Engineer: What is the target?

Analyst: An HPr family phosphocarrier protein from a Deltaproteobacteria bacterium. Every structure and outcome we discuss is computed, with no measurement behind it.

Engineer: The target sequence is: MATLTKSLIIRNPRGLHVRAATVLANALKPFDAEVTITLGEQSANAKSVMHLLLLTAGQGAEVEVSAVGPQAPEAMDAVSDVITDGFGESG

The starting design, an 81-residue minibinder, is: SSSSSEEFLNLVLSEEMAEELKDVVESIAKEYKTKEEVEDVASGKLEIIIKKLAEEFSDEEKEEVKEYLYKKMEEYIEEVQ

Predicted starting complex, target first:
């Protein structure tokens, strides 16, 4: 299975705080794919809120997203949409 | 009422979140070899998690969450040793 990778910028003012992490993890759970988000030397299982919180990714952080598995393209599209939408935050 | 702090308190105290903490501890135990290393790394990571979660809670809720998560972390460290 091919590994997909993409670099994305965290856009929302609060970054990967609890609500953002929950939105992202929930959006990815339906997909049969392993999704990893990396910031510097730290990596997180994107389906885990606690792993995501440990990244301490703030606004402007450049993260590398990797996806592998039968639904890696769908998962990559989903994570890209959630991150570029600022995790659905209006403020 | 708002679904903000109450919602996340219920989430954090849930069995689902306890399983996520267990996964964090297990990942640490795969990377480090001694109990002391695992305890040190896990404590540091938990402080980060609590700090992030605390942004959503009252002072009273923060203490409840902190006590719960530290207790669970210690349980999981013992399980992986």

Where does it sit?

Analyst: Mainly against the target's helical residues V18, R19, V49, M50, H51, L53 and L54, with R14, S48 and T56 in loops nearby. Each step makes one mutation in the reference, the best binder so far.

Engineer: Can L69W, in the binder's fourth helix, be regarded as beneficial?

Analyst: Yes, it is predicted to be. L69 only grazes target M50, whereas tryptophan rests against it, and binder L53 also gains contact with M50. The larger ring probably fills space around the methionine. W69 enters the reference.

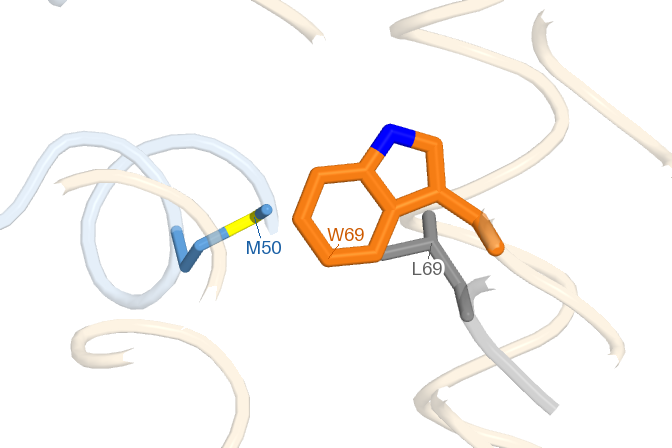
L69W beside target M50, with the old side chain gray, the new one orange and the target's residues blue. Each close-up shows one of several predicted models, with close polar atoms joined by dashes; the text counts only contacts that most of the models share.

Engineer: Compare L11Q, in the first helix, with the reference. Which binds more tightly?

Analyst: Neither; they look equivalent in the predictions. Leucine skims target T22, and glutamine skims T22 and N26. Such light contact seems to suit either chemistry. L11 stays.

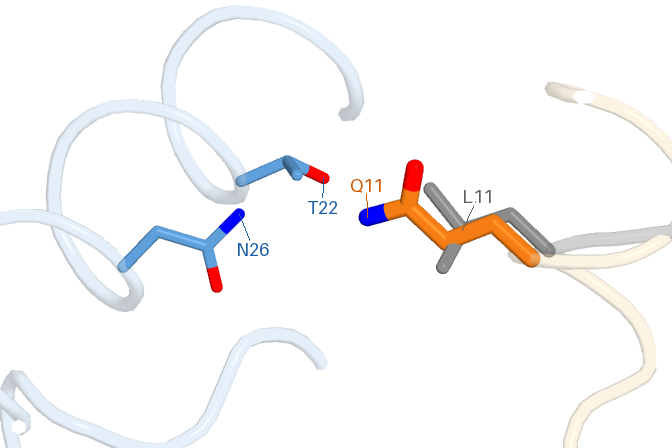
L11Q with target T22 and N26.

Engineer: Predict the consequence of K52A, in the third helix.

Analyst: Probably no change in engagement. Lysine lies against target L53 and T56, and alanine keeps only L53, so the reach to T56 appears dispensable. The reference keeps K52.

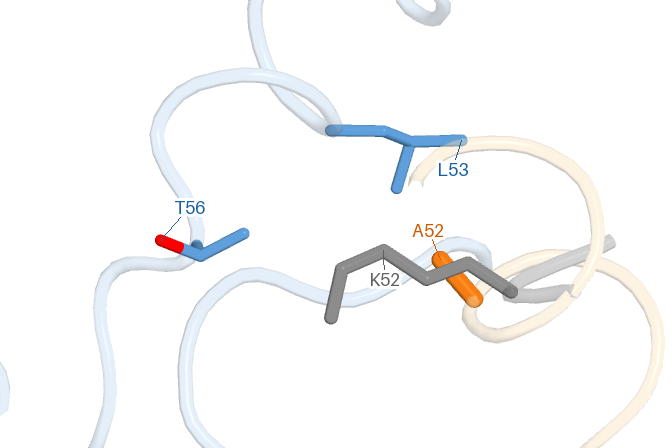
K52A with target L53 and T56.

Engineer: Is binding worse or better with E16A, in the second helix?

Analyst: Neither; predicted binding is unchanged. Alanine gives up a salt bridge to target K29 and makes no lasting contact. Exposed charge pairs often add little because water competes for them, which may apply here. E16 remains.

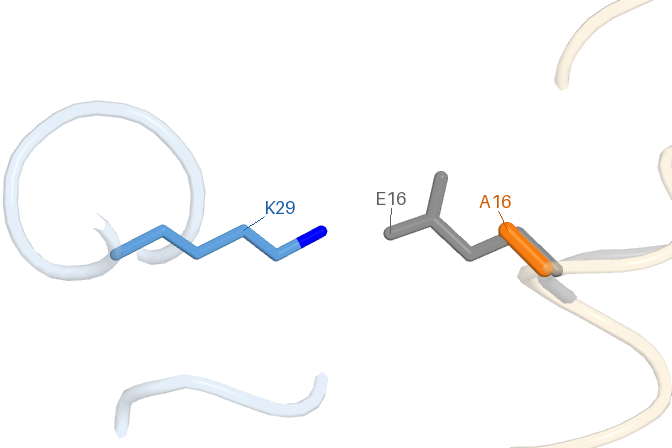
E16A with target K29.

Engineer: Does F8L, in the first helix, benefit engagement?

Analyst: No, it is predicted to be inconsequential. Phenylalanine covers target V18 and R19, while leucine touches only R19. A smaller hydrophobic side chain apparently suffices, but F8 stays.

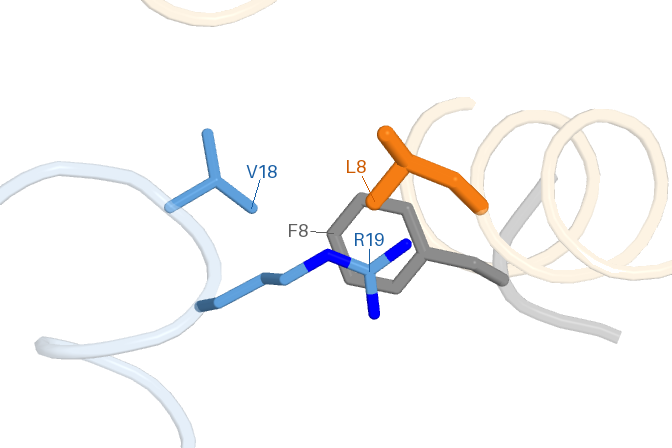
F8L with target V18 and R19.

Engineer: Which binds more tightly, F8K or the reference?

Analyst: The reference is predicted to. Lysine holds on to neither V18 nor R19, and binder L53 loses target M50. Since leucine is tolerated, the likely trouble is trading a hydrophobic group for a positive charge near an arginine. We keep F8.

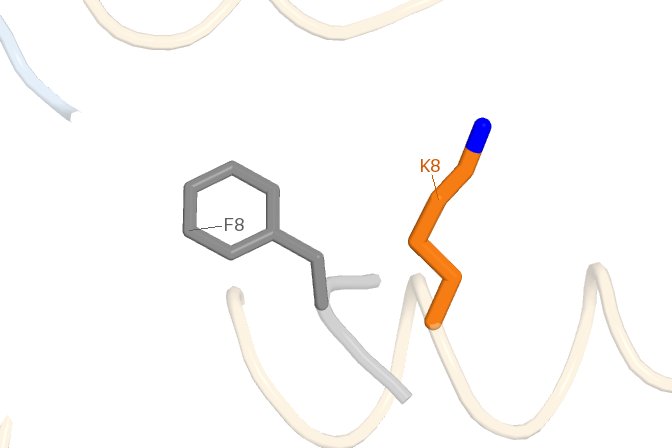
F8K with the old binder laid onto the new pose, and no target residue close enough to draw.

Engineer: What should we expect from S27N, in the second helix?

Analyst: Probably no change in engagement. Serine and asparagine both just brush target H51, perhaps being too short to engage it well. The reference is unaltered.

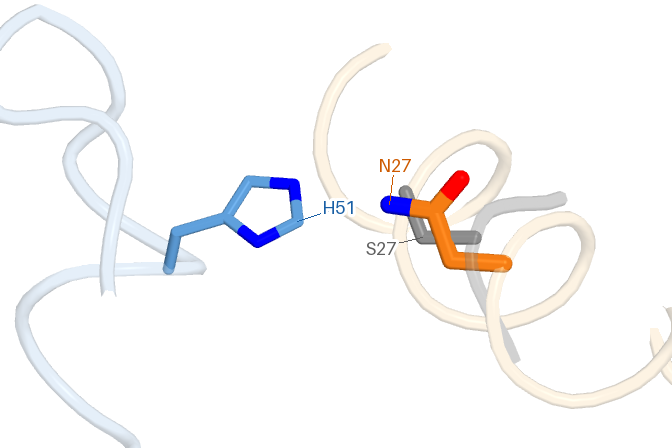
S27N with target H51.

Engineer: Is binding worse or better with L21V, in that same helix?

Analyst: Much worse, by prediction. Leucine touches target M50 only lightly in this reference, and the valine variant cannot be placed reliably on the target, so its contacts offer no explanation. L21 stays.

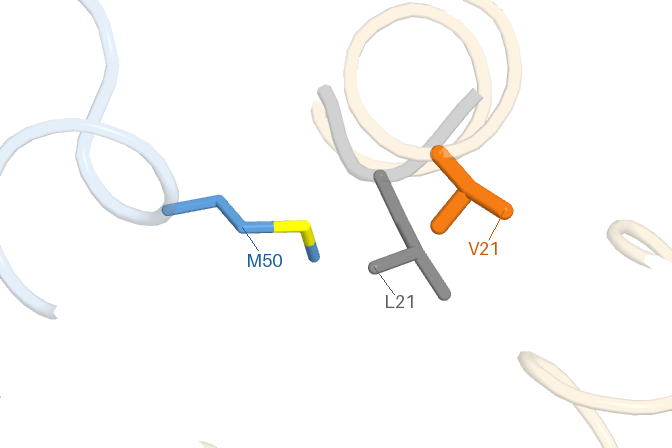
L21V with target M50.

Engineer: Can S27E be regarded as beneficial?

Analyst: Yes, the prediction is favorable. Where serine hardly reaches target H51, glutamate lies against it and forms a hydrogen bond. That longer polar reach seems to outweigh binder L53 losing target M50. The reference now carries L69W/S27E.

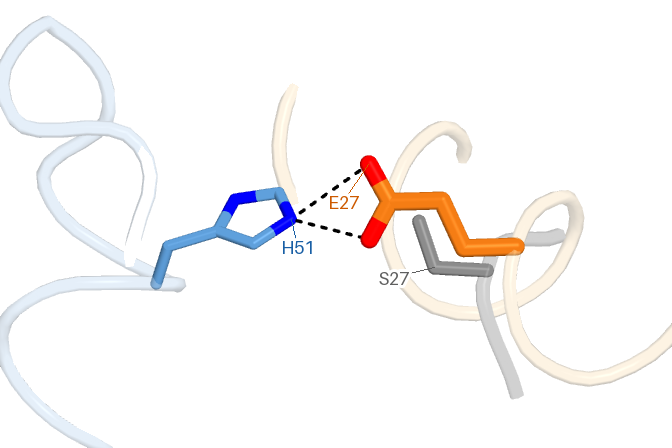
S27E with target H51.

Engineer: Compare E20F, in the second helix, with the reference.

Analyst: The reference is predicted to bind far more tightly. E20 nestles against target S48, V49 and M50 and hydrogen-bonds to the backbone of the last two. Phenylalanine cannot make those bonds and lies on M50, H51 and L54 instead. Binder M17 loses target V49, and binder V24 loses H51 and L54. Binder L11 and I49 gain target M50 and L53 respectively, but that apparently cannot replace the polar anchor. E20 stays.

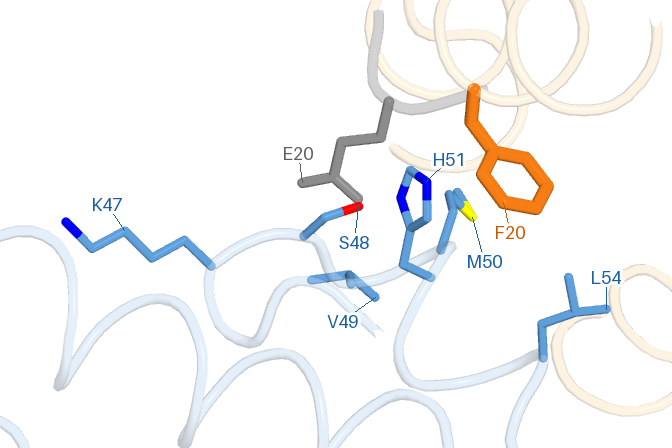
E20F with target K47, S48, V49, M50, H51 and L54.

Engineer: Predict the effect of D23E, a turn along that helix.

Analyst: Probably no change in engagement. Both acids only skirt target H51, so the extra length appears to buy nothing. We retain D23.

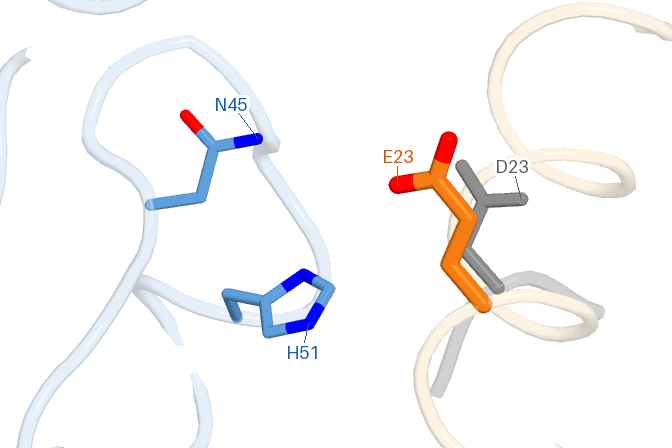
D23E with target N45 and H51.

Engineer: Is binding worse or better with M17F, also in the second helix?

Analyst: Far worse, as modelled. Both side chains sit on target V49 and M50, but with phenylalanine, binder V24 loses target H51 and binder L53 loses target L53. The rigid ring may shift the surfaces apart where flexible methionine fits. M17 remains.

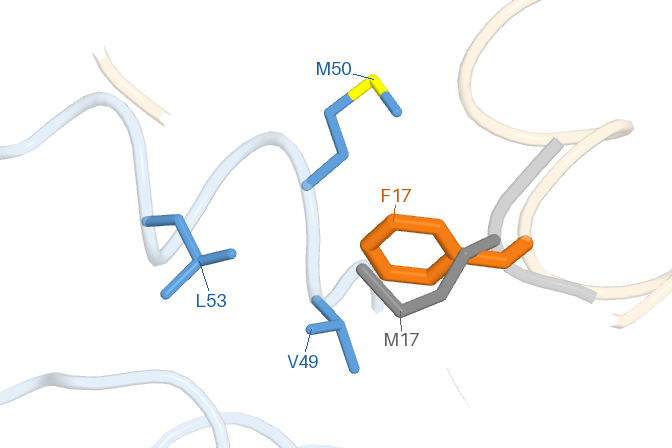
M17F with target V49, M50 and L53.

Engineer: Is E56I, in the loop after the third helix, beneficial?

Analyst: No, it is predicted to be detrimental. Glutamate forms a salt bridge with target R14, while isoleucine finds no stable partner. This charge pair seems to matter, unlike the one at binder E16. The reference keeps E56.

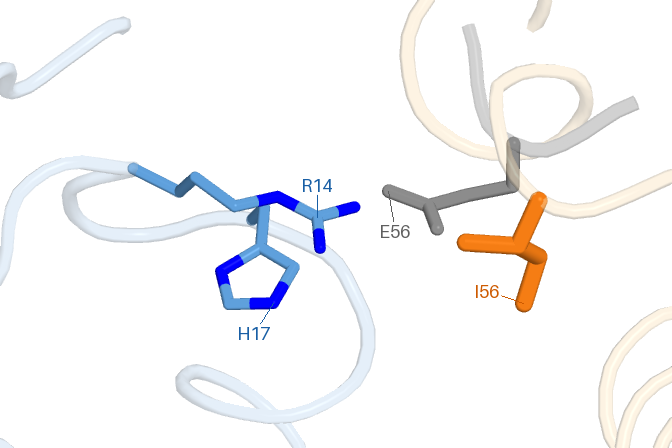
E56I with target R14 and H17.

Engineer: Between E20K and the reference, which binds more tightly?

Analyst: The reference, in the predictions. Lysine retains only target M50, losing S48, V49 and the backbone hydrogen bonds, and binder V24 slips off target L54. Binder L53 gains M50 and binder E56 gains V18, without making up the deficit. Like phenylalanine, lysine cannot accept hydrogen bonds from backbone NH groups, which probably explains both losses. E20 stays.

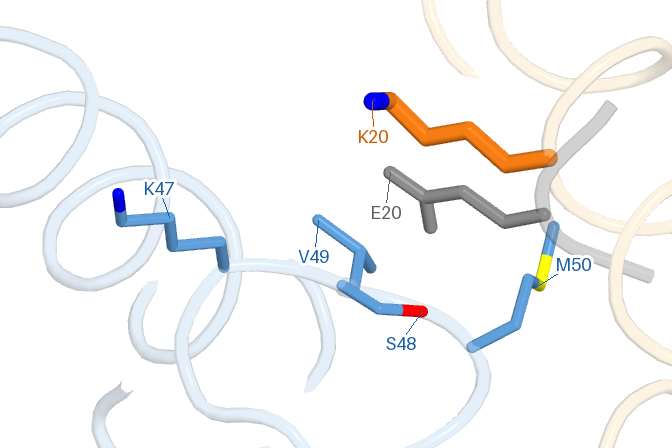
E20K with target K47, S48, V49 and M50.

Engineer: Predict the consequence of L21V, now that the reference has E27.

Analyst: Probably much weaker engagement. Here leucine sits firmly on target M50, and valine scarcely reaches it. Binder V24 moves from target H51 and L54 to M50, while binder V12 and I49 pick up target V18 and L53 respectively. The shorter side chain may leave a gap that the interface rearranges around. We keep L21.

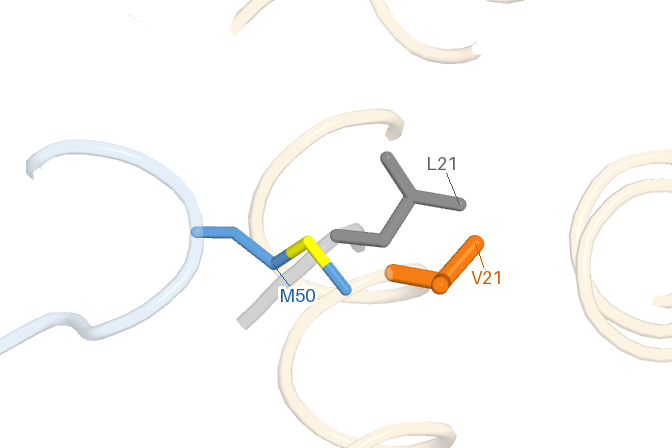
L21V with target M50.

Engineer: Is binding worse or better with E27R?

Analyst: Neither; it is predicted to hold level. Arginine still lies against target H51 but lacks glutamate's hydrogen bond. Binder D23 now bonds to H51, and binder L53 and E56 gain target M50 and V18 respectively. These may compensate, so a negative charge at 27 does not look essential. E27 stays.

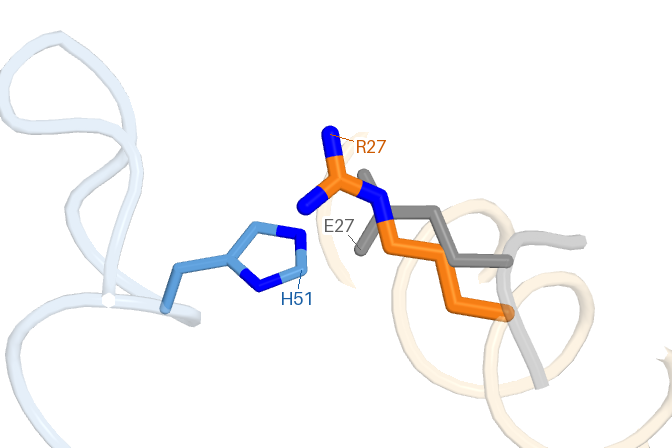
E27R with target H51.

Engineer: Can E56D be regarded as beneficial?

Analyst: Yes, it is computed to be. Both acids form the salt bridge with target R14, so the contacts do not explain the gain. Possibly the shorter aspartate gives up less freedom in pairing. D56 joins the reference.

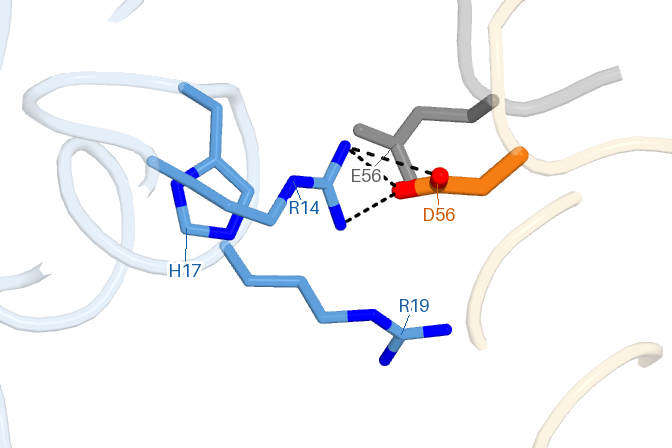
E56D with target R14, H17 and R19.

Engineer: Compare E27L with the reference. Which binds more tightly?

Analyst: The reference, by a wide predicted margin. Leucine loses the hydrogen bond to target H51 and only grazes it. Together with serine, asparagine and arginine, this suggests the position prefers a polar side chain long enough to lie against the histidine. E27 remains.

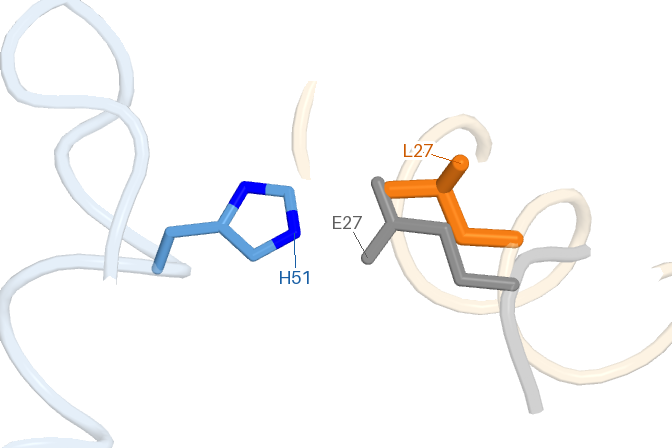
E27L with target H51.

Engineer: What should we expect from V12I, in the first helix?

Analyst: Probably weaker engagement. Valine and isoleucine both make only faint contact with target V18, which leaves the drop unexplained. V12 stays.

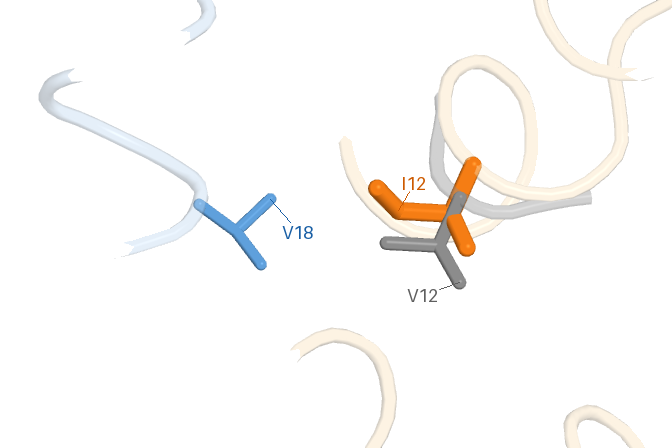
V12I with target V18.

Engineer: Which design is best overall?

Analyst: The one carrying L69W/S27E/E56D. Its predicted binding is far better than the starting design's, and its interface is modelled with confidence.

Its sequence is: SSSSSEEFLNLVLSEEMAEELKDVVEEIAKEYKTKEEVEDVASGKLEIIIKKLAEDFSDEEKEEVKEYWYKKMEEYIEEVQ

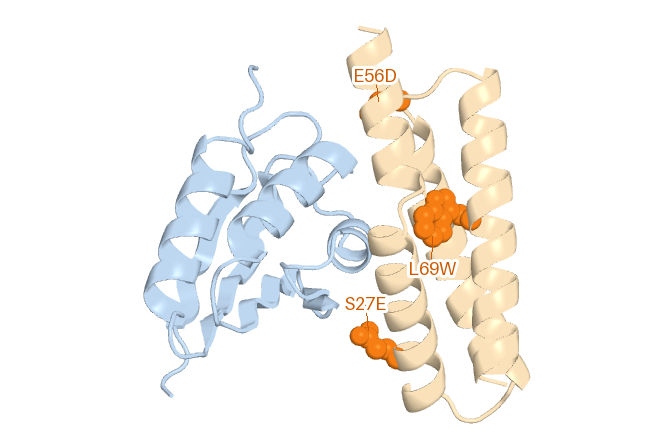
The whole final complex, with the target pale blue, the binder pale orange and side chains that differ from the start as orange spheres.

Engineer: So what does this target want from a binder?

Analyst: The predictions favor a close hydrophobic fit around target M50, from binder M17, L21 and W69. Binder I49 and L53 help enclose it, and V24, K45 and I48 cover target L54, though those positions go untested. A hydrophobic residue at binder position 8, phenylalanine or leucine, suits the patch by target R19.

They also favor polar anchors: binder E20 against the backbone of target V49 and M50, a long polar residue such as glutamate or arginine at 27 for target H51, and an acid at 56, preferably aspartate, for target R14. Binder positions 11, 16, 23 and 52 tolerate the substitutions tried.

The changes to avoid, on these predictions, are shortening L21, putting a rigid ring at 17, replacing E20 with phenylalanine or lysine, placing lysine at 8, enlarging V12, and making 27 or 56 hydrophobic.